# Antibody swaps against pyocin activator protein PrtN

The target is PrtN from Pseudomonadota: MVFPRYVNLEQARNVLAENGIELSHRQLKRAADLDAHGKRKLPFFVDPIDGRLKIDQHLLVDLYKSCQIDAQNNAHINAQSLKGTFDRKA

The starting antibody Fv, numbered sequentially along each chain: VH: QVQLVQSGAEVKKPGASVKVSCKGSGYTFKFRWMHWVRQAPGQRLEWIGEISPLEGIAKYNQKFKGRVTLTVDISASTAYMELSSLRSEDTAVYYCARDLFVLFLNGLDIWGQGTLVTVSS VL: DVVMTQSPLSLPVTPGEPASISCRSSQSLVDSDGINLLNWYLQKPGQSPQLLIYGASIRDSGVPDRFSGSGSGTDFTLKISRVEAEDVGVYYCMQTKHFPSTFGQGTKVEIK

The predicted pose of the binder on its target:
């Protein structure tokens, strides 16, 4: 079992940059902020000790992999059924 | 192949409860928020609420006055919506829909097939 | 709640001709970065809704380029450059800037 390694916003930005995803500090902070429904796109949490946003580094990497897999599936379905219908994501 | 498959149609009497299931496949269930939306006959779509499987947090449209409960079973990749104290105006098709994962943007990118709930005396 | 108003509510079209659908919101949908949190959906007869446009103007993967979205703030438009038979159904706008998310009444597009 891999124990969680919690990283702050800047460390998270570096993790993403090492995987070719370049976000500014402002872009990452915005992705970590609460939306109108009280949810975060990236599952950061407020550290109860220092009050700063943290995320499990392994969770961040796993979430990125999940998005790549979903994009591949969507592209395959869309290519098969593009002509004549819009429903390509199932 | 990403899909959301919902439980079958239900017929209920006023005052009863209904629990609709939504099984997700072809993606990592715990990483995507799940929304619920309904459509009464001849009416516009209406947002009911959402739940984060990973965080276990649910948010509800106040219009339902605490009559709705959203839950998940991550091991079964299944979301549930329970609506209690049913009224005839709750007759609708109920949809689950997956949250679009695009940073800075929102949407409902994959929808279940819908579940007709009919409330009649 | 934010009120979303679509016009027209019924839009008969001839295949090959353009179509345009308006959506107006009772409050601004622009966020602090200038992004408009408005979506368009199509519900074909007998089917579930499907996402067409998000961020007011971004086509979802696999949506034909004859669909385009535009607008900012409170006024938004969906255009179909050349309507095809498979484009029939009810089109809904949805705002996600304000809680709770709300939909327009729908615009029924049908072949005349």

All structures and binding effects here are computed predictions, not measurements.

## Heavy-chain loops and CDR-L3

Can a design with heavy-chain F31Y out-bind the starting sequence? Yes, it is predicted to. In CDR-H1, either ring rests against target Leu59, Asp62, Leu63 and Ser66. The pose shifts and tyrosine adds a hydrogen bond to Asp62, which probably explains the gain. This design becomes the parent sequence.

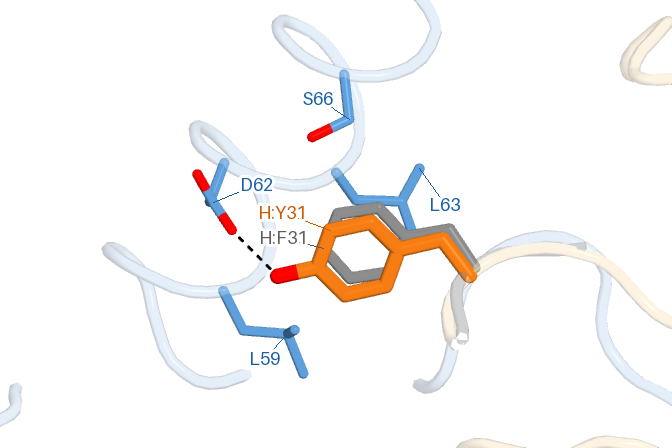
Heavy-chain F31Y in the new pose, with the old side chain overlaid in gray, the new one orange, and target Leu59, Asp62, Leu63 and Ser66 blue. Each close-up shows one of several predicted models, with close polar atoms joined by dashes; the text follows the consensus of the predictions, so the two can differ.

Does heavy-chain W33V with light-chain S101G raise, lower or preserve binding? It lowers predicted binding. Heavy-chain Trp33 lies against target Lys39, and light-chain Ser101 hydrogen-bonds to target His37. The variant cannot be placed reliably, but losing the broad ring, the hydroxyl or both may be responsible.

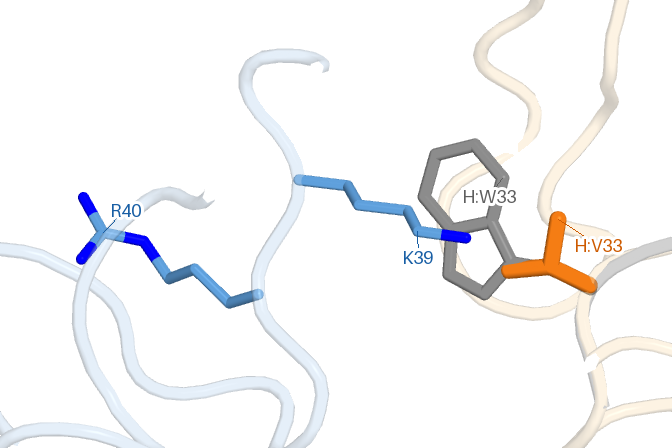
Heavy-chain W33V laid onto the parent pose, near target Lys39 and Arg40.

Does heavy-chain L54F with light-chain F99I affect binding? It seems to: modeled binding weakens greatly. Heavy-chain Leu54 fits against target Pro43 and Leu59, while light-chain Phe99 meets target His37. Both swaps stay hydrophobic, so shape may be the problem, though no dependable pose shows it.

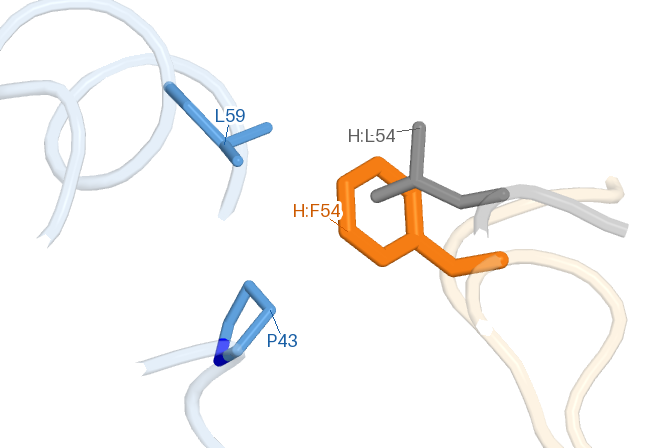
Heavy-chain L54F beside target Pro43 and Leu59.

Suppose heavy-chain F101H is present. Is the antibody a poorer binder? Yes, it is predicted to be. This CDR-H3 phenylalanine nestles among target Leu42, Leu63, Cys67 and Ala71. A more polar ring probably suits that oily patch less well, although the new pose is uncertain.

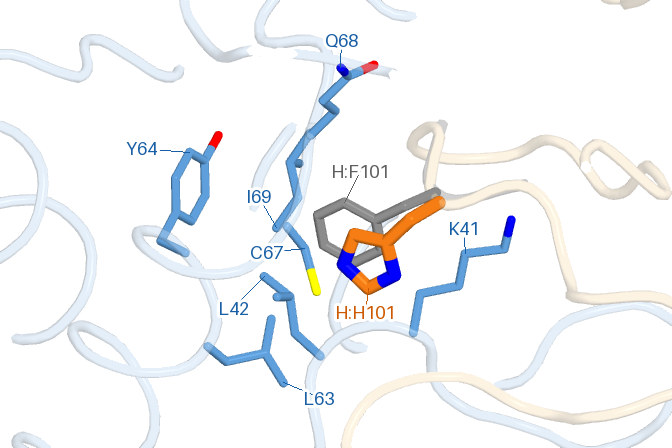
Heavy-chain F101H among target Leu42, Leu63, Tyr64 and Cys67.

Can heavy-chain V102N with F104S out-bind the parent sequence? Yes, by a wide predicted margin. In CDR-H3, Val102 touches target Asn74, whereas Asn102 makes a backbone hydrogen bond with target Lys41. Ser104 gives up the ring's contacts with target Gln27 and Phe86 but keeps the packing and backbone hydrogen bond at Arg30.

Elsewhere, heavy-chain Phe101 and Leu103 reach target Tyr64, and heavy-chain Glu55 meets target Pro43. Heavy-chain Asp99 and Leu100 lose their bonds to target Lys41, and Phe101 leaves target Leu42. The loop may sit better overall, but neither swap can take sole credit. Both are carried forward.

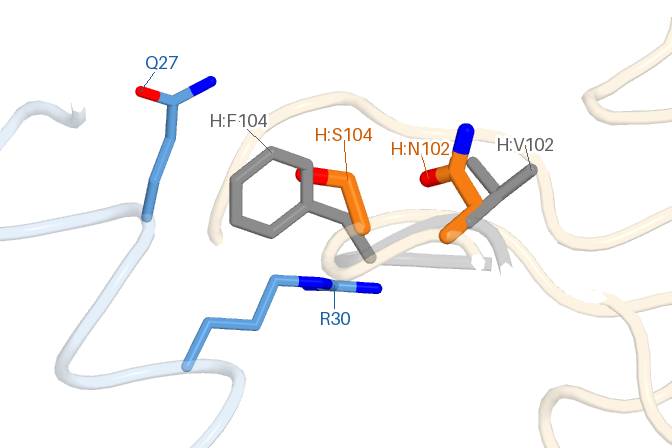
Heavy-chain V102N and F104S with target Gln27 and Arg30, the old binder overlaid on the new pose.

## Charged and polar contacts

Does light-chain D33Q with S101R raise, lower or preserve binding? It sharply lowers predicted binding. Light-chain Asp33 forms salt bridges with target Arg26 and Arg30, which neutral glutamine cannot make. Arginine also puts bulk and charge where serine bonds to target His37. Without a trustworthy pose, either remains a possible cause.

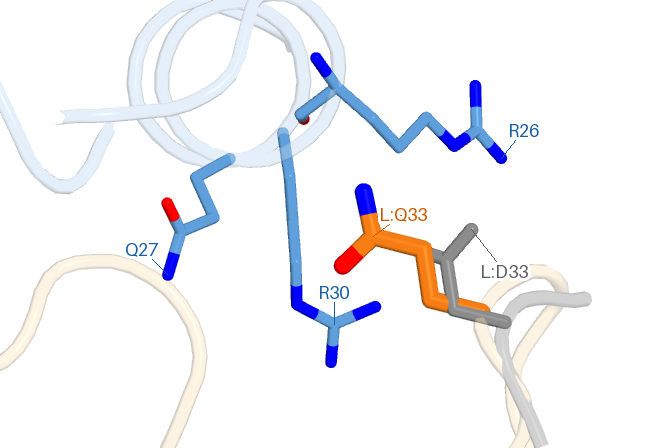
Light-chain D33Q laid onto the parent pose, near target Arg26, Gln27 and Arg30.

Does heavy-chain D109T with light-chain D60H affect binding? Apparently so: computed binding is far weaker. Heavy-chain Asp109 only grazes target Asn74 and Asn78, while light-chain Asp60 hydrogen-bonds to Asn78. Disturbing that bond might matter, but the variant's placement is unresolved and these modest contacts hardly explain so large a drop.

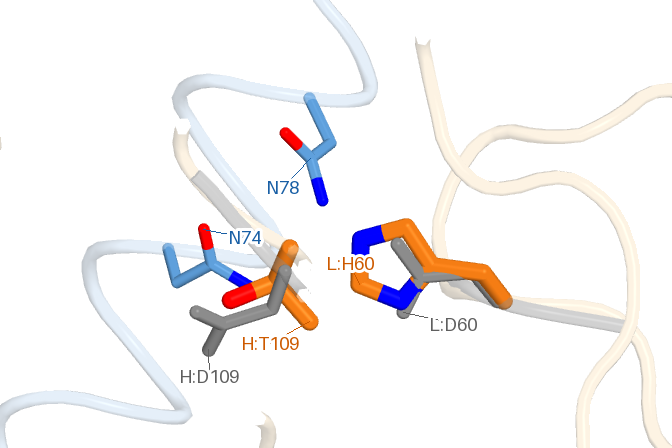
Heavy-chain D109T and light-chain D60H laid onto the parent pose, near target Asn74 and Asn78.

Suppose heavy-chain Y27L and R32T are present. Is this a poorer binder? Yes, a much poorer one in the prediction. In CDR-H1, Tyr27 leans on target Asp70 and Arg32 forms a salt bridge with it. Removing ring and charge may loosen the hold on this helix, though no clear pose emerges.

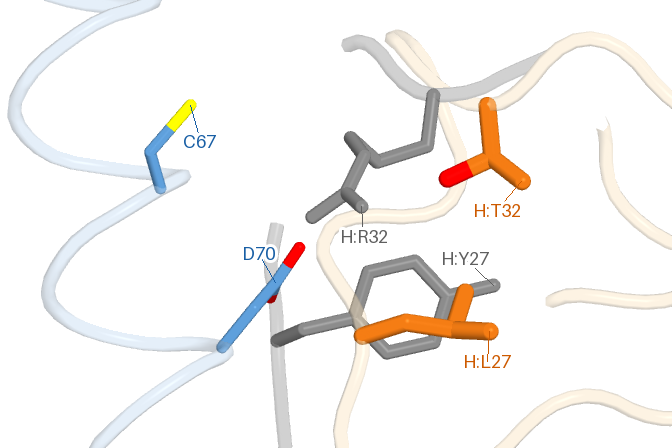
Heavy-chain Y27L and R32T beside target Cys67 and Asp70.

Can heavy-chain R32M with light-chain F99R out-bind the parent sequence? No, it is predicted to fall far short. Methionine cannot keep the salt bridge to target Asp70, and arginine replaces a ring lying on target His37 with a positive charge. The pose is uncertain, and the two effects cannot be separated.

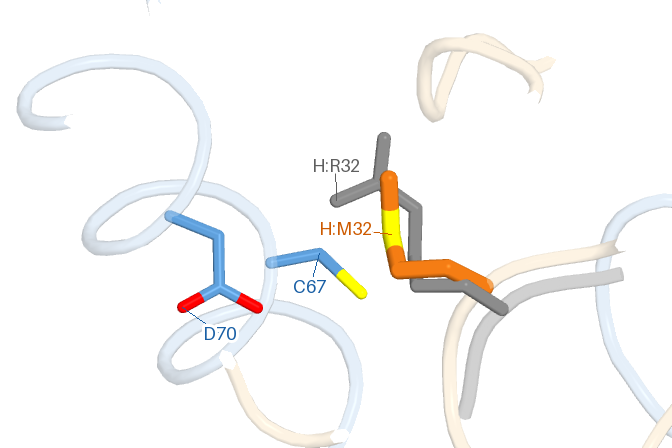
Heavy-chain R32M laid onto the parent pose, near target Cys67 and Asp70.

## Around target Arg30 and His37

Does heavy-chain S104F with light-chain F99L raise, lower or preserve binding? It greatly lowers modeled binding. In a shifted pose, the restored phenylalanine keeps target Arg30 and regains Gln27 and Phe86. Light-chain Leu99 still meets target His37, which gains a backbone hydrogen bond with light-chain His98. These added contacts leave the loss unexplained.

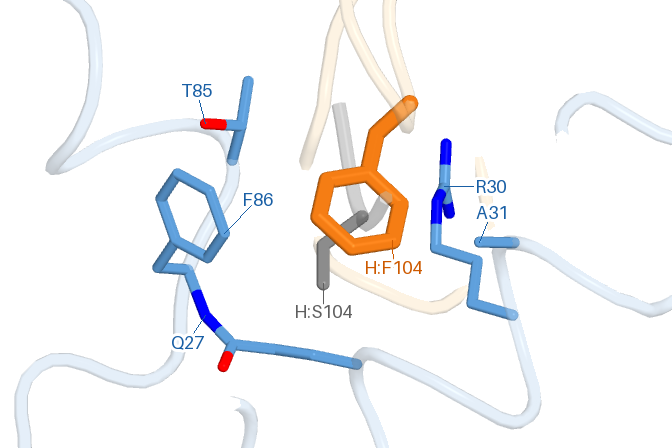
Heavy-chain S104F among target Gln27, Arg30 and Phe86.

Does heavy-chain E50S with I110H affect binding? It seems to: predicted binding improves. Glu50 in CDR-H2 hydrogen-bonds to target His37 and pairs with the charge of Lys39, while Ser50 has no lasting contact. In CDR-H3, Ile110 rests on target Asn74, whereas His110 just brushes target Arg88.

The pose shifts, and light-chain Ser101 gains a backbone hydrogen bond with target His37. A smaller residue may let that target loop settle, though the contacts do not fully explain the gain. Both swaps join the parent sequence.

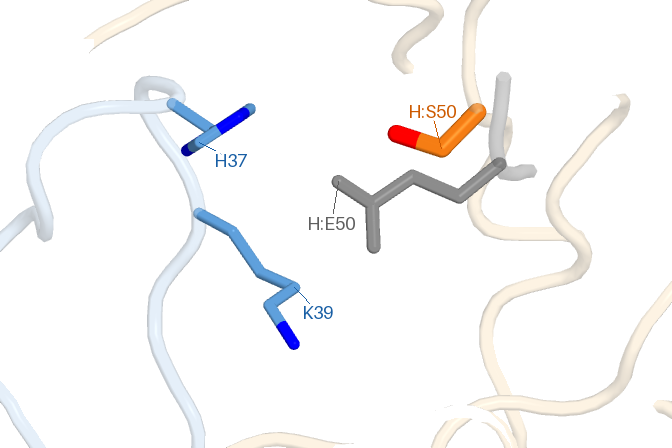
Heavy-chain E50S beside target His37 and Lys39.

## The helical face around target Leu63

Suppose heavy-chain F101N is present. Does binding suffer? Yes, it is expected to be far weaker. Phenylalanine now covers target Leu63, Tyr64 and Cys67, but asparagine reaches only Cys67. The altered pose adds a hydrogen bond from heavy-chain Thr28 to target Ser66, apparently too little to replace the hydrophobic packing.

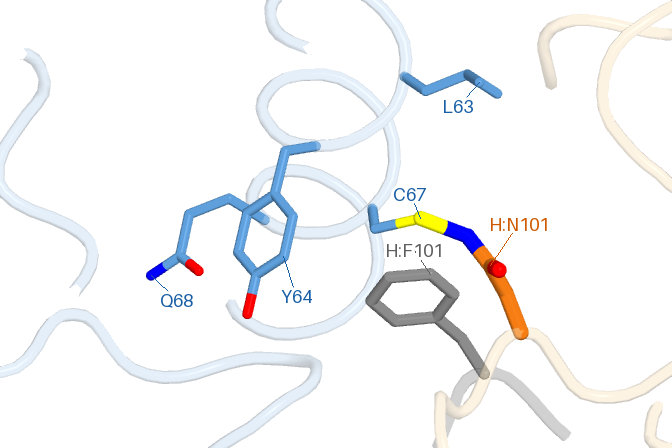
Heavy-chain F101N beside target Leu63, Tyr64 and Cys67.

Can heavy-chain Y31K with L103E out-bind the parent sequence? No, its predicted binding falls far short. Lysine removes the ring that lies along the helix and bonds to target Asp62. Glutamate puts a charge where leucine sits among target Leu23, Ala31, Leu42 and Tyr64. Either could spoil the packing, though no reliable pose is available.

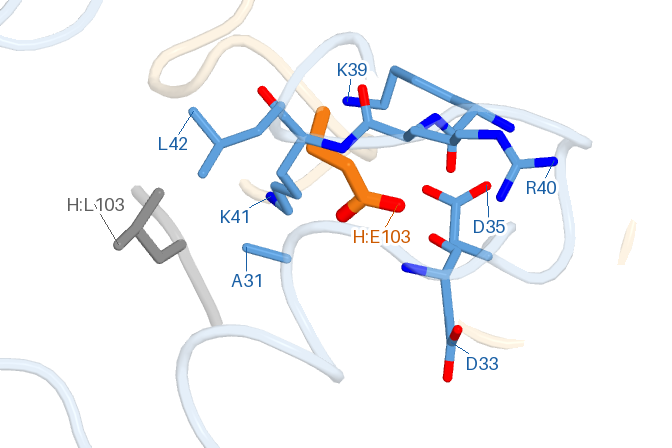
Heavy-chain L103E laid onto the parent pose, near target Ala31, Lys41 and Leu42.

Does heavy-chain F101Y with light-chain I35M raise, lower or preserve binding? It lowers computed binding steeply. Tyrosine keeps target Leu63 but trades Tyr64 and Cys67 for Lys39, and methionine loses isoleucine's hold on target Arg30.

As the pose moves, heavy-chain Trp33 gains target Gly38, but heavy-chain Tyr31 loses its hydrogen bond, and packing on target Leu59 and Pro43 thins. The added hydroxyl may fit the oily patch poorly, although the light-chain swap could contribute.

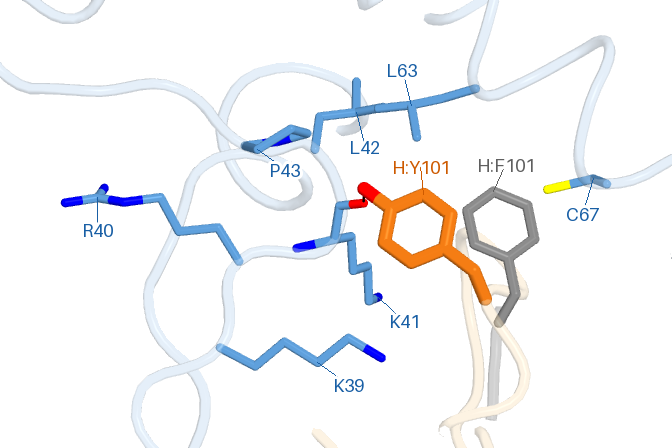
Heavy-chain F101Y among target Lys39, Leu63 and Cys67.

## The target's His37 loop and Arg30 helix

Does light-chain L37F with F99G affect binding? It doesn't appear to in the prediction. Either residue at 37 only skims target Arg30, and glycine exchanges the ring's packing on target His37 for a faint touch on Ala36.

In the shifted pose, heavy-chain Asp99 and Leu100 bond to target Lys41 again and heavy-chain Val2 meets target Asn74, while heavy-chain Ser104 loses its bond to Arg30. Gains may offset losses. The parent sequence stays unchanged.

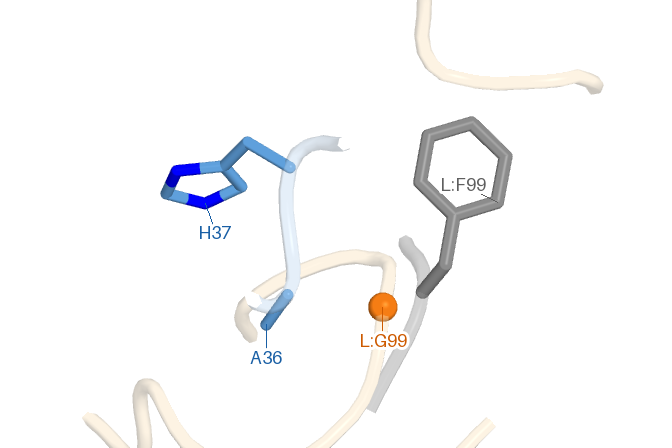
Light-chain F99G beside target Ala36 and His37.

Suppose heavy-chain R32M and K59Q are present. Is this a poorer binder? Yes, far poorer as modeled. Arg32 now only grazes target Cys67, and Lys59 rests on target Gly38. Both swaps remove positive charge, but the variant has no settled pose and these sparse contacts do not explain the drop.

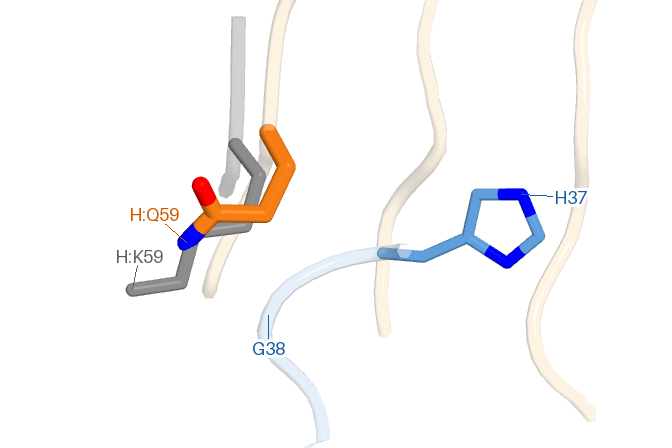
Heavy-chain K59Q beside target His37 and Gly38.

Can light-chain D33I out-bind the parent sequence? No, it is predicted to bind far more weakly. Isoleucine touches target Arg26 and Arg30 but cannot keep aspartate's salt bridges, the likeliest cause. The pose also moves, adding packing on target His37 and Gly38 while breaking the backbone bond between light-chain Ser101 and His37.

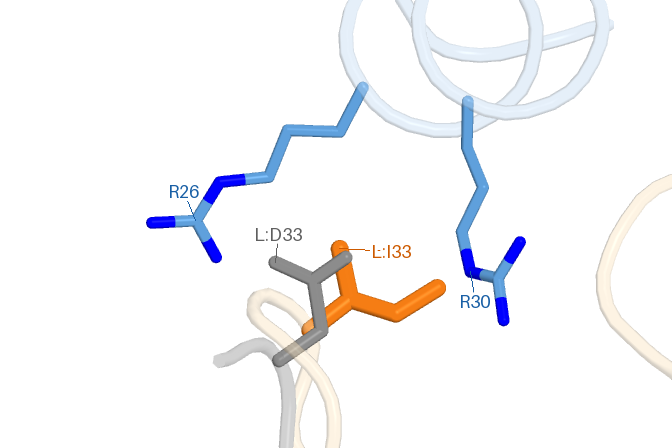
Light-chain D33I beside target Arg26 and Arg30.

Does heavy-chain S104D with light-chain L37D raise, lower or preserve binding? It greatly lowers expected binding. Heavy-chain Asp104 forms a salt bridge with target Arg30 in place of serine's packing and backbone bond, and light-chain Asp37 loses leucine's faint contact there. Packing on target His37 and Gly38 again grows as the pose shifts and light-chain Ser101 loses its backbone bond. The new charge pair seemingly cannot repay these losses.

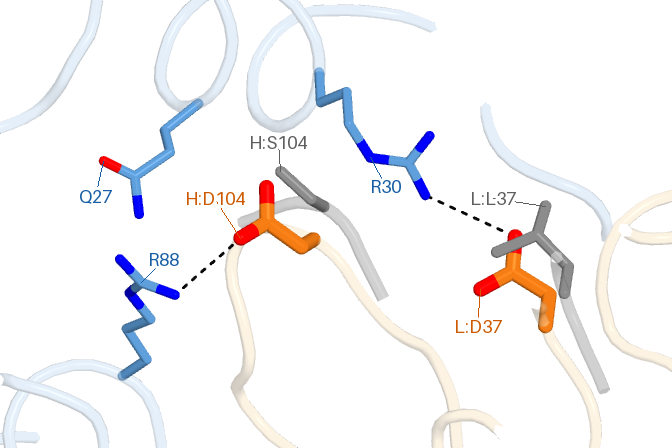
Heavy-chain S104D and light-chain L37D near target Gln27, Arg30 and Arg88.

## The whole interface

The best design carries heavy-chain F31Y, E50S, V102N, F104S and I110H. Its interface is modeled with confidence, and its predicted binding is far better than the starting antibody's.

Its sequence: VH: QVQLVQSGAEVKKPGASVKVSCKGSGYTFKYRWMHWVRQAPGQRLEWIGSISPLEGIAKYNQKFKGRVTLTVDISASTAYMELSSLRSEDTAVYYCARDLFNLSLNGLDHWGQGTLVTVSS VL: DVVMTQSPLSLPVTPGEPASISCRSSQSLVDSDGINLLNWYLQKPGQSPQLLIYGASIRDSGVPDRFSGSGSGTDFTLKISRVEAEDVGVYYCMQTKHFPSTFGQGTKVEIK

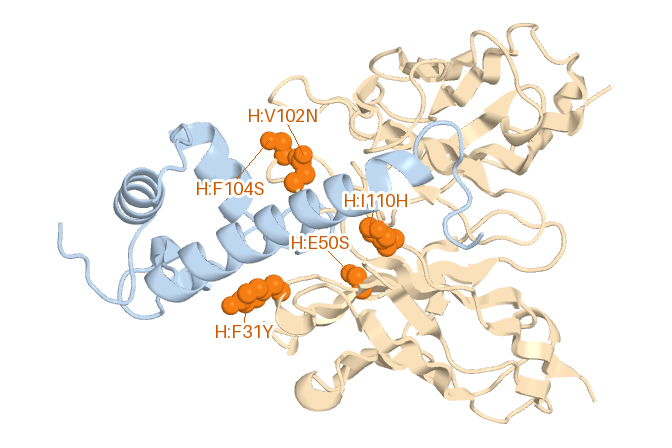
The final complex, with the target pale blue, the binder pale orange and side chains that differ from the start as orange spheres.

The predictions favor hydrophobic side chains against target Leu63, Tyr64 and their neighbors. Heavy-chain 101 does best as phenylalanine, with Leu103 alongside, and heavy-chain 31 prefers tyrosine, which both packs and bonds to target Asp62. Target Arg26 and Arg30 favor the negative charge of light-chain Asp33.

On evidence from paired swaps, the predictions also favor neutral polar Asn102 and Ser104 in the heavy chain, making backbone bonds with target Lys41 and Arg30, and heavy-chain Ser50 together with His110. Light-chain Phe99 is dispensable in at least one pairing.

They argue against polar replacements in the hydrophobic patch and against neutralizing light-chain Asp33. Less directly, they disfavor bulk or negative charge at heavy-chain 104 and the removal of heavy-chain Arg32. An added contact, even a salt bridge, does not ensure better predicted binding.